The target was a TetR family transcriptional regulator from Bacillota, possibly a single domain of the full protein. The site was a mostly helical surface where aromatic and aliphatic side chains lay among charged ones, and the binder was a 90-residue helical minibinder.

Target sequence: MTPKEVMDALEFTDEVCDQLILLTYRYIMDFYRKCRMDSKSMATIVVDKIKKMLQQTIVSIVLKEDNFHRTDRYRTEIISAMTGSAIYGATLHWLTVGENDRTDLLLNIVRPYVMNSLKLNGNNGYMDENNGCHSN

Starting binder sequence: MISLEMPEVKEVLKYLKKNEPDLKEIFEELVKNGENIDKDSEKIFKFQLKNLKEVKEELLKEGYSPDSPEIKEHMEYGVDLLIWILINGN

The predicted pose of the binder on its target:
Amino acid sequence: MTPKEVMDALEFTDEVCDQLILLTYRYIMDFYRKCRMDSKSMATIVVDKIKKMLQQTIVSIVLKEDNFHRTDRYRTEIISAMTGSAIYGATLHWLTVGENDRTDLLLNIVRPYVMNSLKLNGNNGYMDENNGCHSN
Amino acid sequence: MISLEMPEVKEVLKYLKKNEPDLKEIFEELVKNGENIDKDSEKIFKFQLKNLKEVKEELLKEGYSPDSPEIKEHMEYGVDLLIWILINGN
Repeated sequence: MTPKEVMDALEFTDEVCDQLILLTYRYIMDFYRKCRMDSKSMATIVVDKIKKMLQQTIVSIVLKEDNFHRTDRYRTEIISAMTGSAIYGATLHWLTVGENDRTDLLLNIVRPYVMNSLKLNGNNGYMDENNGCHSN
Repeated sequence: MISLEMPEVKEVLKYLKKNEPDLKEIFEELVKNGENIDKDSEKIFKFQLKNLKEVKEELLKEGYSPDSPEIKEHMEYGVDLLIWILINGN
């Protein structure tokens, strides 16, 4: 699955999740281990951009999936920022402890928490944003 | 500012024309529209272009052929990241 196919996805599936984790893995490999960043400003940019790219990608897909307004945009942006930062943090830690041949294990550990975070966002149709209707 | 006239972009387009022609059209269109990407995304894009070229050159010096799996994998990873950066350039 290419990054363009990820960005065009209509649903945040296990396959989309896995591709985002792998893109994050490759981003960290290319920028942290090879760049030997000569300035602290470039290092800050690298970290800020990967977190923003993850959030933007997740928001873009989740909002397409939610065309029937089951979640609000404000909540989606916060949950996507949290989820994107979690993907980044877990993947960076994984690379720090150095088990490069086990990306299948990284995916299997992280995917359920990402998918559950996004499922909880979709299930917030019972939020007390109005009259507290519990009759259904 | 990024453009199709950058030598490193031309090298990527030449590679994609030979190996991934559908992806070439996508990448070319994204670069054409890239004058609107933010400054940090531009810096990261240019850094990745330079890294893509330099690592390929190191692999060639180590004796890998241009058609080797090692060079193909490196180029595939690098182009995937370039596309992701451009798509998220705001």

All structures and binding outcomes here were computational estimates, and none was measured. Each mutant was built on and compared with the template, meaning the best design up to that point.

The first mutant combined Asp38Ser and Trp84Phe. The binder's loop residue Asp38 had formed a salt bridge with target Lys49. Trp84, on binder helix 4, had rested against the target's Pro3, Leu20, Leu23, Ile50, Met53 and Leu54 and hydrogen-bonded to Thr57. The pair was predicted to be very damaging, and no reliable complex emerged. Phenylalanine is smaller than tryptophan and lacks its ring NH, while serine cannot form a salt bridge, so either loss could have been responsible.

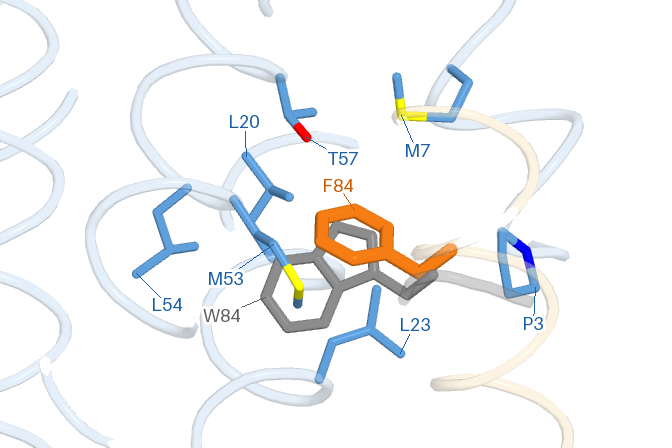
Trp84Phe near target Leu20, Leu23, Met53 and Thr57, with the old side chain in gray, the new one in orange and target residues in blue. Only one of the repeated predictions is pictured each time, with dashes for its possible hydrogen bonds; the text goes by what most predictions agree on, which may be fewer bonds.

Ile87Arg replaced a helix 4 side chain that had touched target Lys4 and Met7. It was predicted to be tolerated, with no real gain, and the template was kept. The arginine still lay against Met7, hydrogen-bonded to its backbone and formed a salt bridge with target Asp8. These additions may have been offset elsewhere, since binder Gln48 lost its hydrogen bond to target Asp30 and Trp84 left target Pro3.

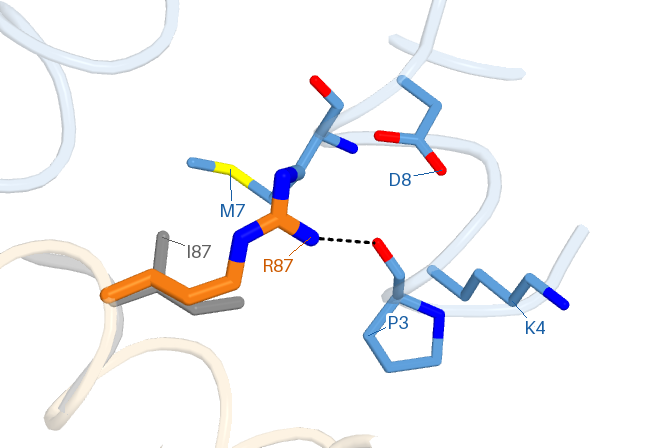
Ile87Arg beside target Pro3, Lys4, Met7 and Asp8.

Next door, Asn88Phe changed a residue that had leaned on target Met53. This mutation was expected to hurt badly. The ring reached the target's Met7, Gln56, Thr57 and Ser60 instead, while binder Trp84 lost contact with Pro3. A bulky hydrophobic group here probably disturbed the seating of helix 4, even though it touched more residues.

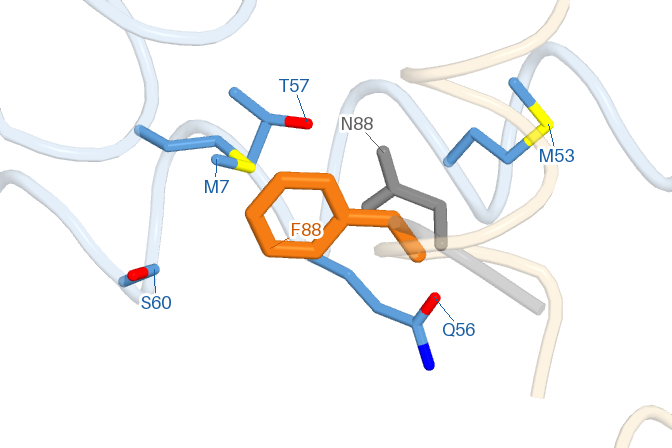
Asn88Phe with target Met7, Met53, Gln56, Thr57 and Ser60.

Asp38Ser was then paired with Asp40Gly. Asp38 had supplied the salt bridge to target Lys49, and Asp40, on binder helix 3, had touched target Ile45. Together they were predicted to weaken binding severely. The binder could not be placed with confidence. Removing two negative charges near a lysine may have mattered, as may the tendency of glycine to loosen a helix.

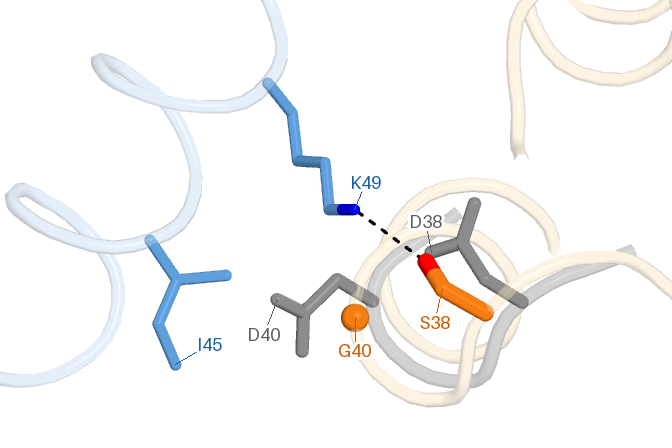
Asp40Gly and Asp38Ser near target Ile45 and Lys49.

Another mutant joined Val55Lys to Trp84Phe. Val55, on helix 3, had made no consistent contact with the target, whereas Trp84 had filled the hydrophobic patch around target Leu20 and Met53. A large loss of binding was predicted, again without a dependable pose. Two failures now shared Trp84Phe, which suggested that the tryptophan's size and hydrogen bond mattered, although it was never changed alone.

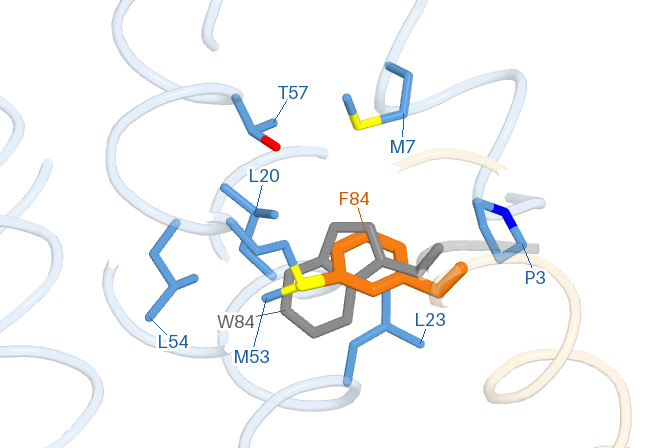
Trp84Phe among target Pro3, Leu20, Leu23, Met53, Leu54 and Thr57.

Asp40Trp and Gln48Arg both altered helix 3, where Asp40 had contacted target Ile45 and Gln48 had hydrogen-bonded to target Asp30. The combination was expected to hurt greatly, and the model settled on no clear arrangement. An arginine might in principle have paired with Asp30, but it could also have suited the neighboring aromatic rings poorly, or the tryptophan could have been too large.

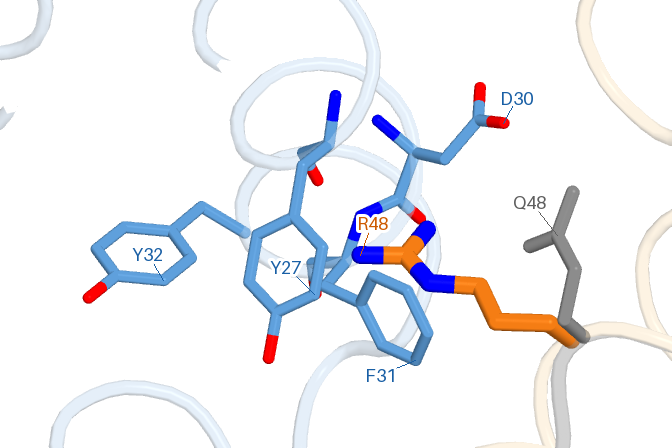
Gln48Arg, laid onto the template's pose, with target Tyr27, Asp30, Phe31 and Tyr32.

Leu81Tyr enlarged a helix 4 residue that had sat against target Arg26 and Tyr27. The prediction was that it would be highly damaging. The tyrosine kept Tyr27 but exchanged Arg26 for Met53, and three other contacts disappeared: binder Ile44 with target Phe31, Gln48 with Asp30, and Trp84 with Ile50. The ring seemed too big for this spot, unsettling both binding helices.

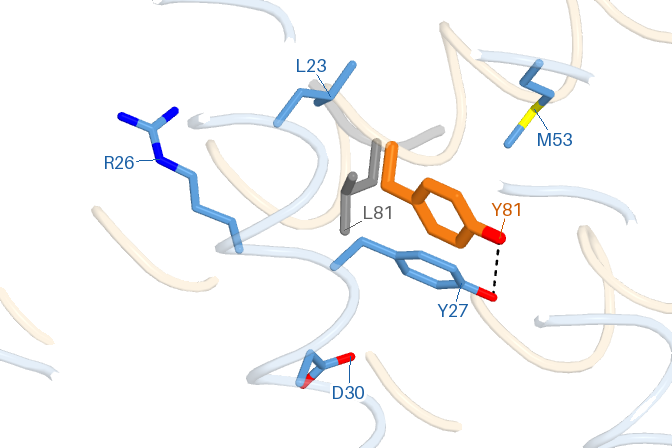
Leu81Tyr with target Leu23, Arg26, Tyr27, Asp30 and Met53.

On helix 3, Ile44Met changed a side chain that had nestled among target Phe31, Ile45 and Lys49. Though chemically conservative, it was predicted to weaken binding sharply. Methionine kept Lys49 but reached toward Tyr27 and Met53, leaving Phe31 and Ile45. A long, flexible chain probably fitted here less well than a compact, branched one.

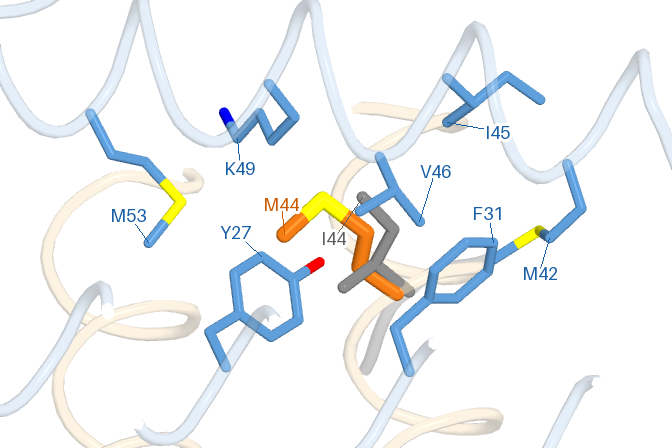
Ile44Met with target Tyr27, Phe31, Ile45, Lys49 and Met53.

Asn51Arg lengthened a helix 3 residue that had only grazed target Asp30 and Lys34. It too was expected to hurt a great deal, and it yielded no trustworthy complex. Repulsion from Lys34 or crowding was possible, but such faint original contacts did not explain so large an effect.

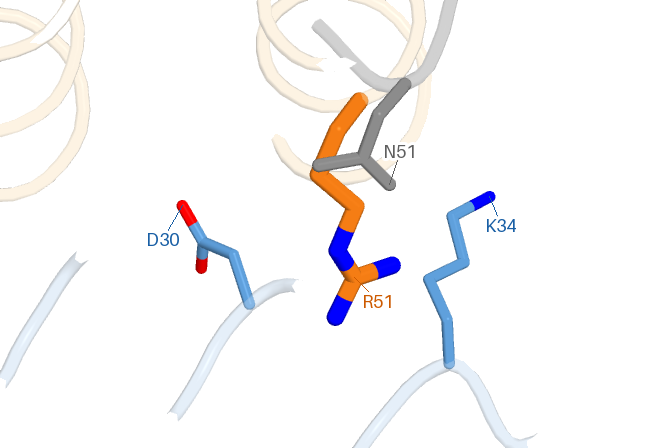
Asn51Arg near target Asp30 and Lys34.

Ile44Thr came together with Asp80Glu. Ile44 had contacted target Phe31, Ile45 and Lys49, and Asp80, on helix 4, had touched target Pro3. This mutant was predicted to be severely damaging, with its binding mode left uncertain. Threonine kept the branching but brought a hydroxyl into largely nonpolar surroundings, a plausible cost that could not be separated from that of the longer glutamate.

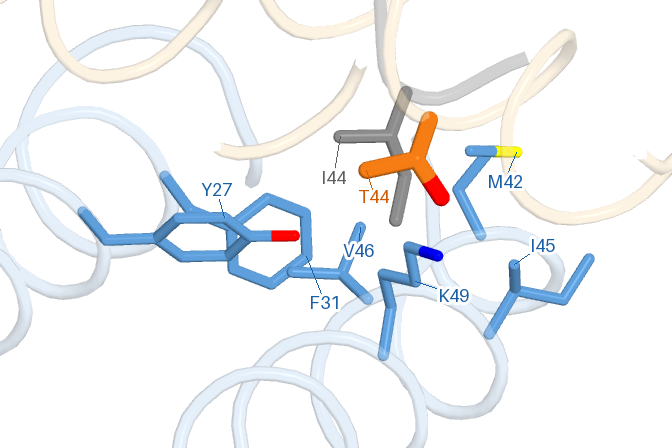
Ile44Thr with target Tyr27, Phe31, Ile45, Val46 and Lys49.

Ile87Leu returned to the binder position facing target Lys4 and Met7. The mutation was predicted to strengthen binding, and this mutant became the template. Leucine retained both contacts and added target Pro3. Moving the branch one carbon outward apparently improved the fit, and leucine also favors helices more than isoleucine does.

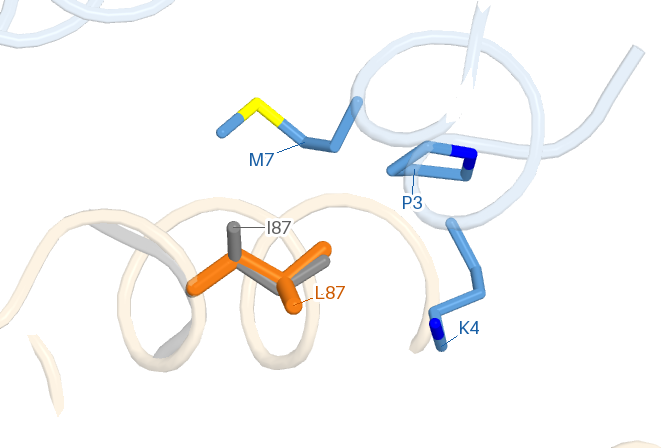
Ile87Leu beside target Pro3, Lys4 and Met7.

The next mutant carried Lys43Ala and Asn88Leu. Lys43, on helix 3, had brushed target Met42 and Ile45, while Asn88 had touched Met53 and made a backbone hydrogen bond with Lys49. The pair was expected to hurt substantially, and no convincing pose was found. As with phenylalanine, a hydrophobic replacement may have suited position 88 poorly, though Lys43Ala could have contributed.

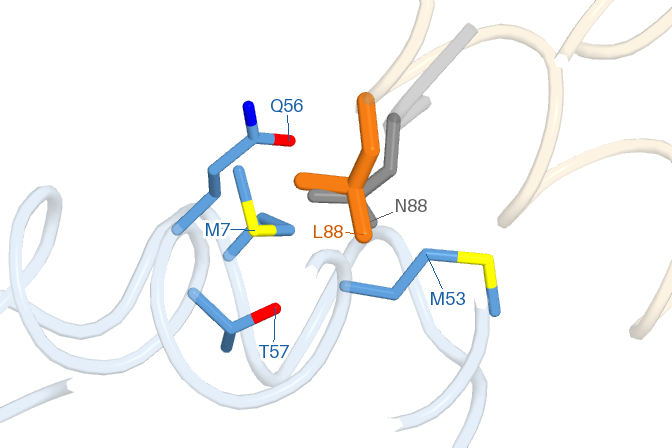
Asn88Leu near target Met7, Met53, Gln56 and Thr57.

Ile44Val and Gln48Phe changed residues one turn apart on helix 3. In this template, Ile44 had touched target Phe31, Ile45, Val46 and Lys49, and Gln48 had hydrogen-bonded to Asp30. The combination was predicted to be advantageous and was carried forward. Valine contacted the target's Tyr27, Val46 and Lys49, while phenylalanine lay against Tyr27, Asp30 and Phe31. Binder Glu54 gained a salt bridge to target Lys34, and Asp38 lost its bridge to Lys49. The smaller valine may have made room for favorable aromatic packing, but neither mutation was tested alone.

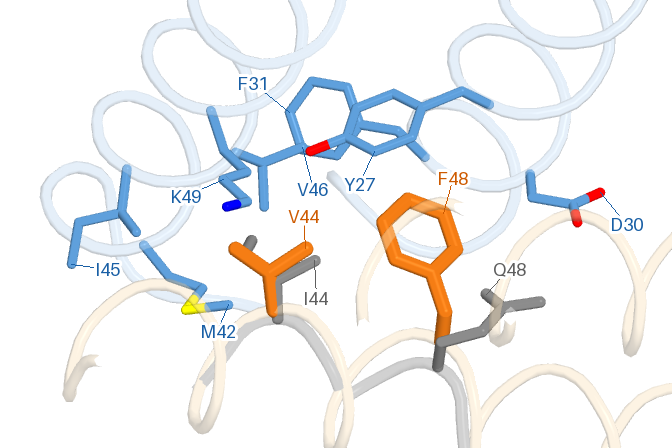
Ile44Val and Gln48Phe with target Tyr27, Asp30, Phe31, Val46 and Lys49.

Leu52Ile and Gly78Leu altered residues on helices 3 and 4 that had each been only marginally in touch with target Arg26. Binding was predicted to weaken greatly. The binder shifted, leaving Ile52 without a regular partner and Leu78 just reaching target Cys35. Binder Phe47 moved onto target Cys35, Arg36 and Met37, and Val44 left Tyr27 and Lys49. A leucine may not have fitted where glycine had been, although Leu52Ile could also have played a part.

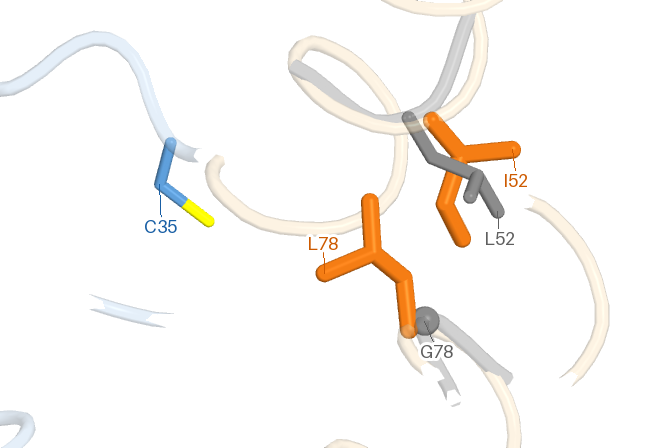
Gly78Leu and Leu52Ile with target Cys35, the old binder laid onto the new pose.

Leu23Arg was combined with Tyr77His. The binder's Leu23, on helix 2, had had no lasting target contact, and Tyr77, on helix 4, had rested on target Arg26. These mutations were expected to help, and both entered the template. Histidine stayed against Arg26 and added a hydrogen bond, while the new arginine only skimmed target Thr2. Binder Leu81 regained Arg26, and Ile85 reached target Tyr27. A smaller ring able to accept a hydrogen bond offered the likelier explanation, though its effect was not isolated.

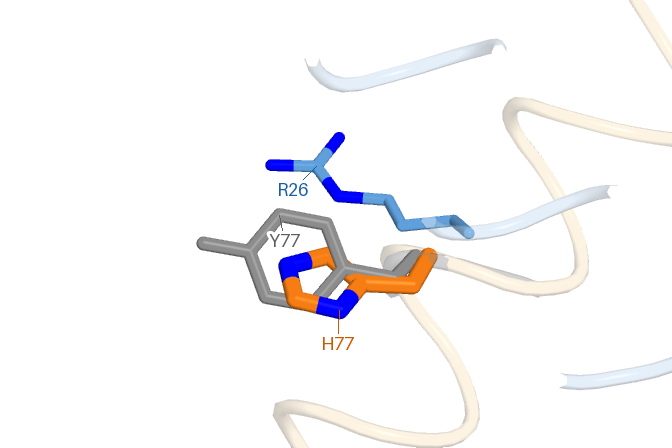
Tyr77His beside target Arg26.

Asp38Lys reversed the charge of the binder loop residue, which by then had only a slight contact with target Lys52. It was predicted to make little difference and was not adopted. The lysine found no stable partner. With the Lys49 salt bridge already gone, there was probably little left to lose here.

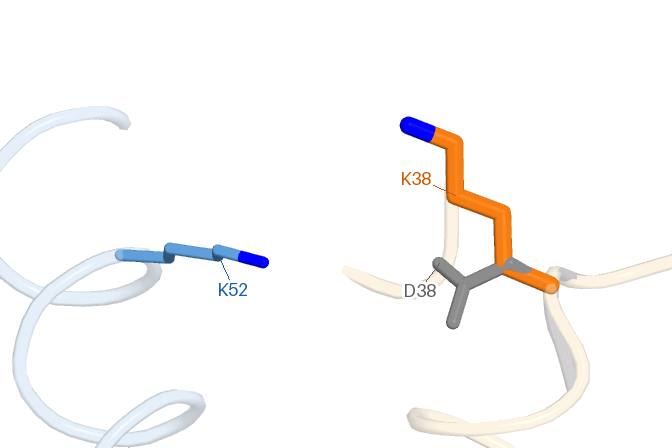
Asp38Lys near target Lys52.

Asp40Glu was paired with Leu81Ser. Asp40 had touched target Ile45, and Leu81 had covered target Leu23, Arg26 and Tyr27. The mutant was predicted to be tolerated, and the template stayed as it was. Glutamate formed a salt bridge with target Lys52, serine made only faint contacts with Arg26, Tyr27 and Asp30, and binder Trp84 gained target Thr24. The new bridge may have compensated for lost packing, or position 81 may simply have accepted shrinking more readily than enlargement.

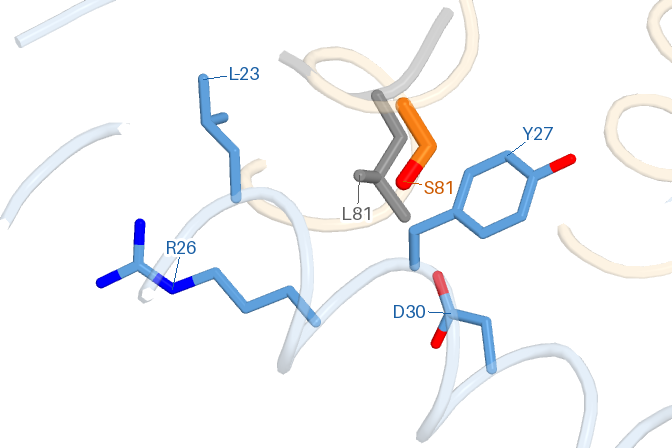
Leu81Ser with target Leu23, Arg26, Tyr27 and Asp30.

Ser41Leu replaced a helix 3 residue that had hydrogen-bonded to target Lys49. The change was expected to hurt, and it was not kept. Leucine merely lay against the lysine. Binder Asp38 recovered its salt bridge, but Phe48 lost target Val46, Ile83 lost Pro3 and Ile85 lost Tyr27. A small hydroxyl group probably suited Lys49 better than hydrophobic bulk did.

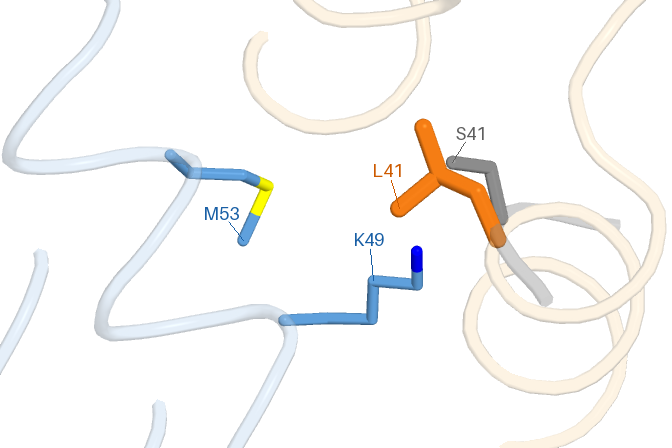
Ser41Leu with target Lys49 and Met53.

The best design overall carried Leu23Arg, Ile44Val, Gln48Phe, Tyr77His and Ile87Leu. It was predicted to bind far better than the starting design, with a confidently modelled interface.

Final binder sequence: MISLEMPEVKEVLKYLKKNEPDRKEIFEELVKNGENIDKDSEKVFKFFLKNLKEVKEELLKEGYSPDSPEIKEHMEHGVDLLIWILLNGN

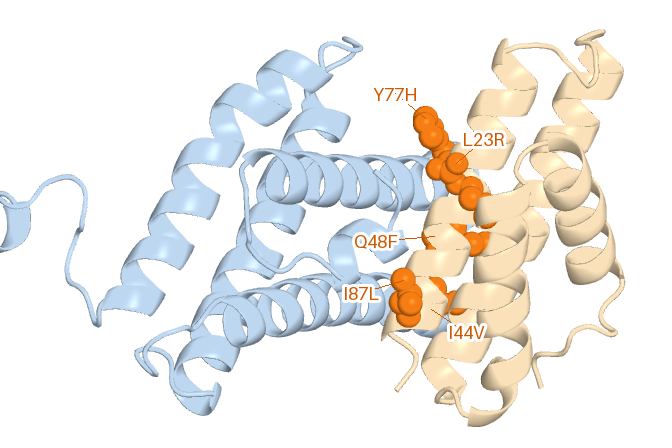
The final complex, with the target in pale blue, the binder in pale orange and side chains that differ from the start as orange spheres.

Taken together, the predictions favored a binder that gripped this target with two helices. On helix 4, they favored Trp84 in the hydrophobic patch around target Leu20, Leu23, Ile50, Met53 and Leu54, with its hydrogen bond to Thr57. Around it, they favored leucine at 87 against target Pro3, Lys4 and Met7, a small polar asparagine at 88, and histidine at 77 facing Arg26, the last tested only alongside Arg23. On helix 3, they favored compact Val44 together with aromatic Phe48 near target Tyr27, and Ser41 to hydrogen-bond with Lys49. Phe47, never varied, covered target Phe31, Cys35 and Met42.

The predictions argued against large rings at binder positions 81 and 88, methionine at 44, arginine at 51 and leucine at 41. Evidence from paired mutations also cautioned against shrinking Trp84 or enlarging Gly78. New salt bridges at the edges did not by themselves mark a better design, and the predicted gains came mostly with closely fitting side chains that preserved the neighboring packing.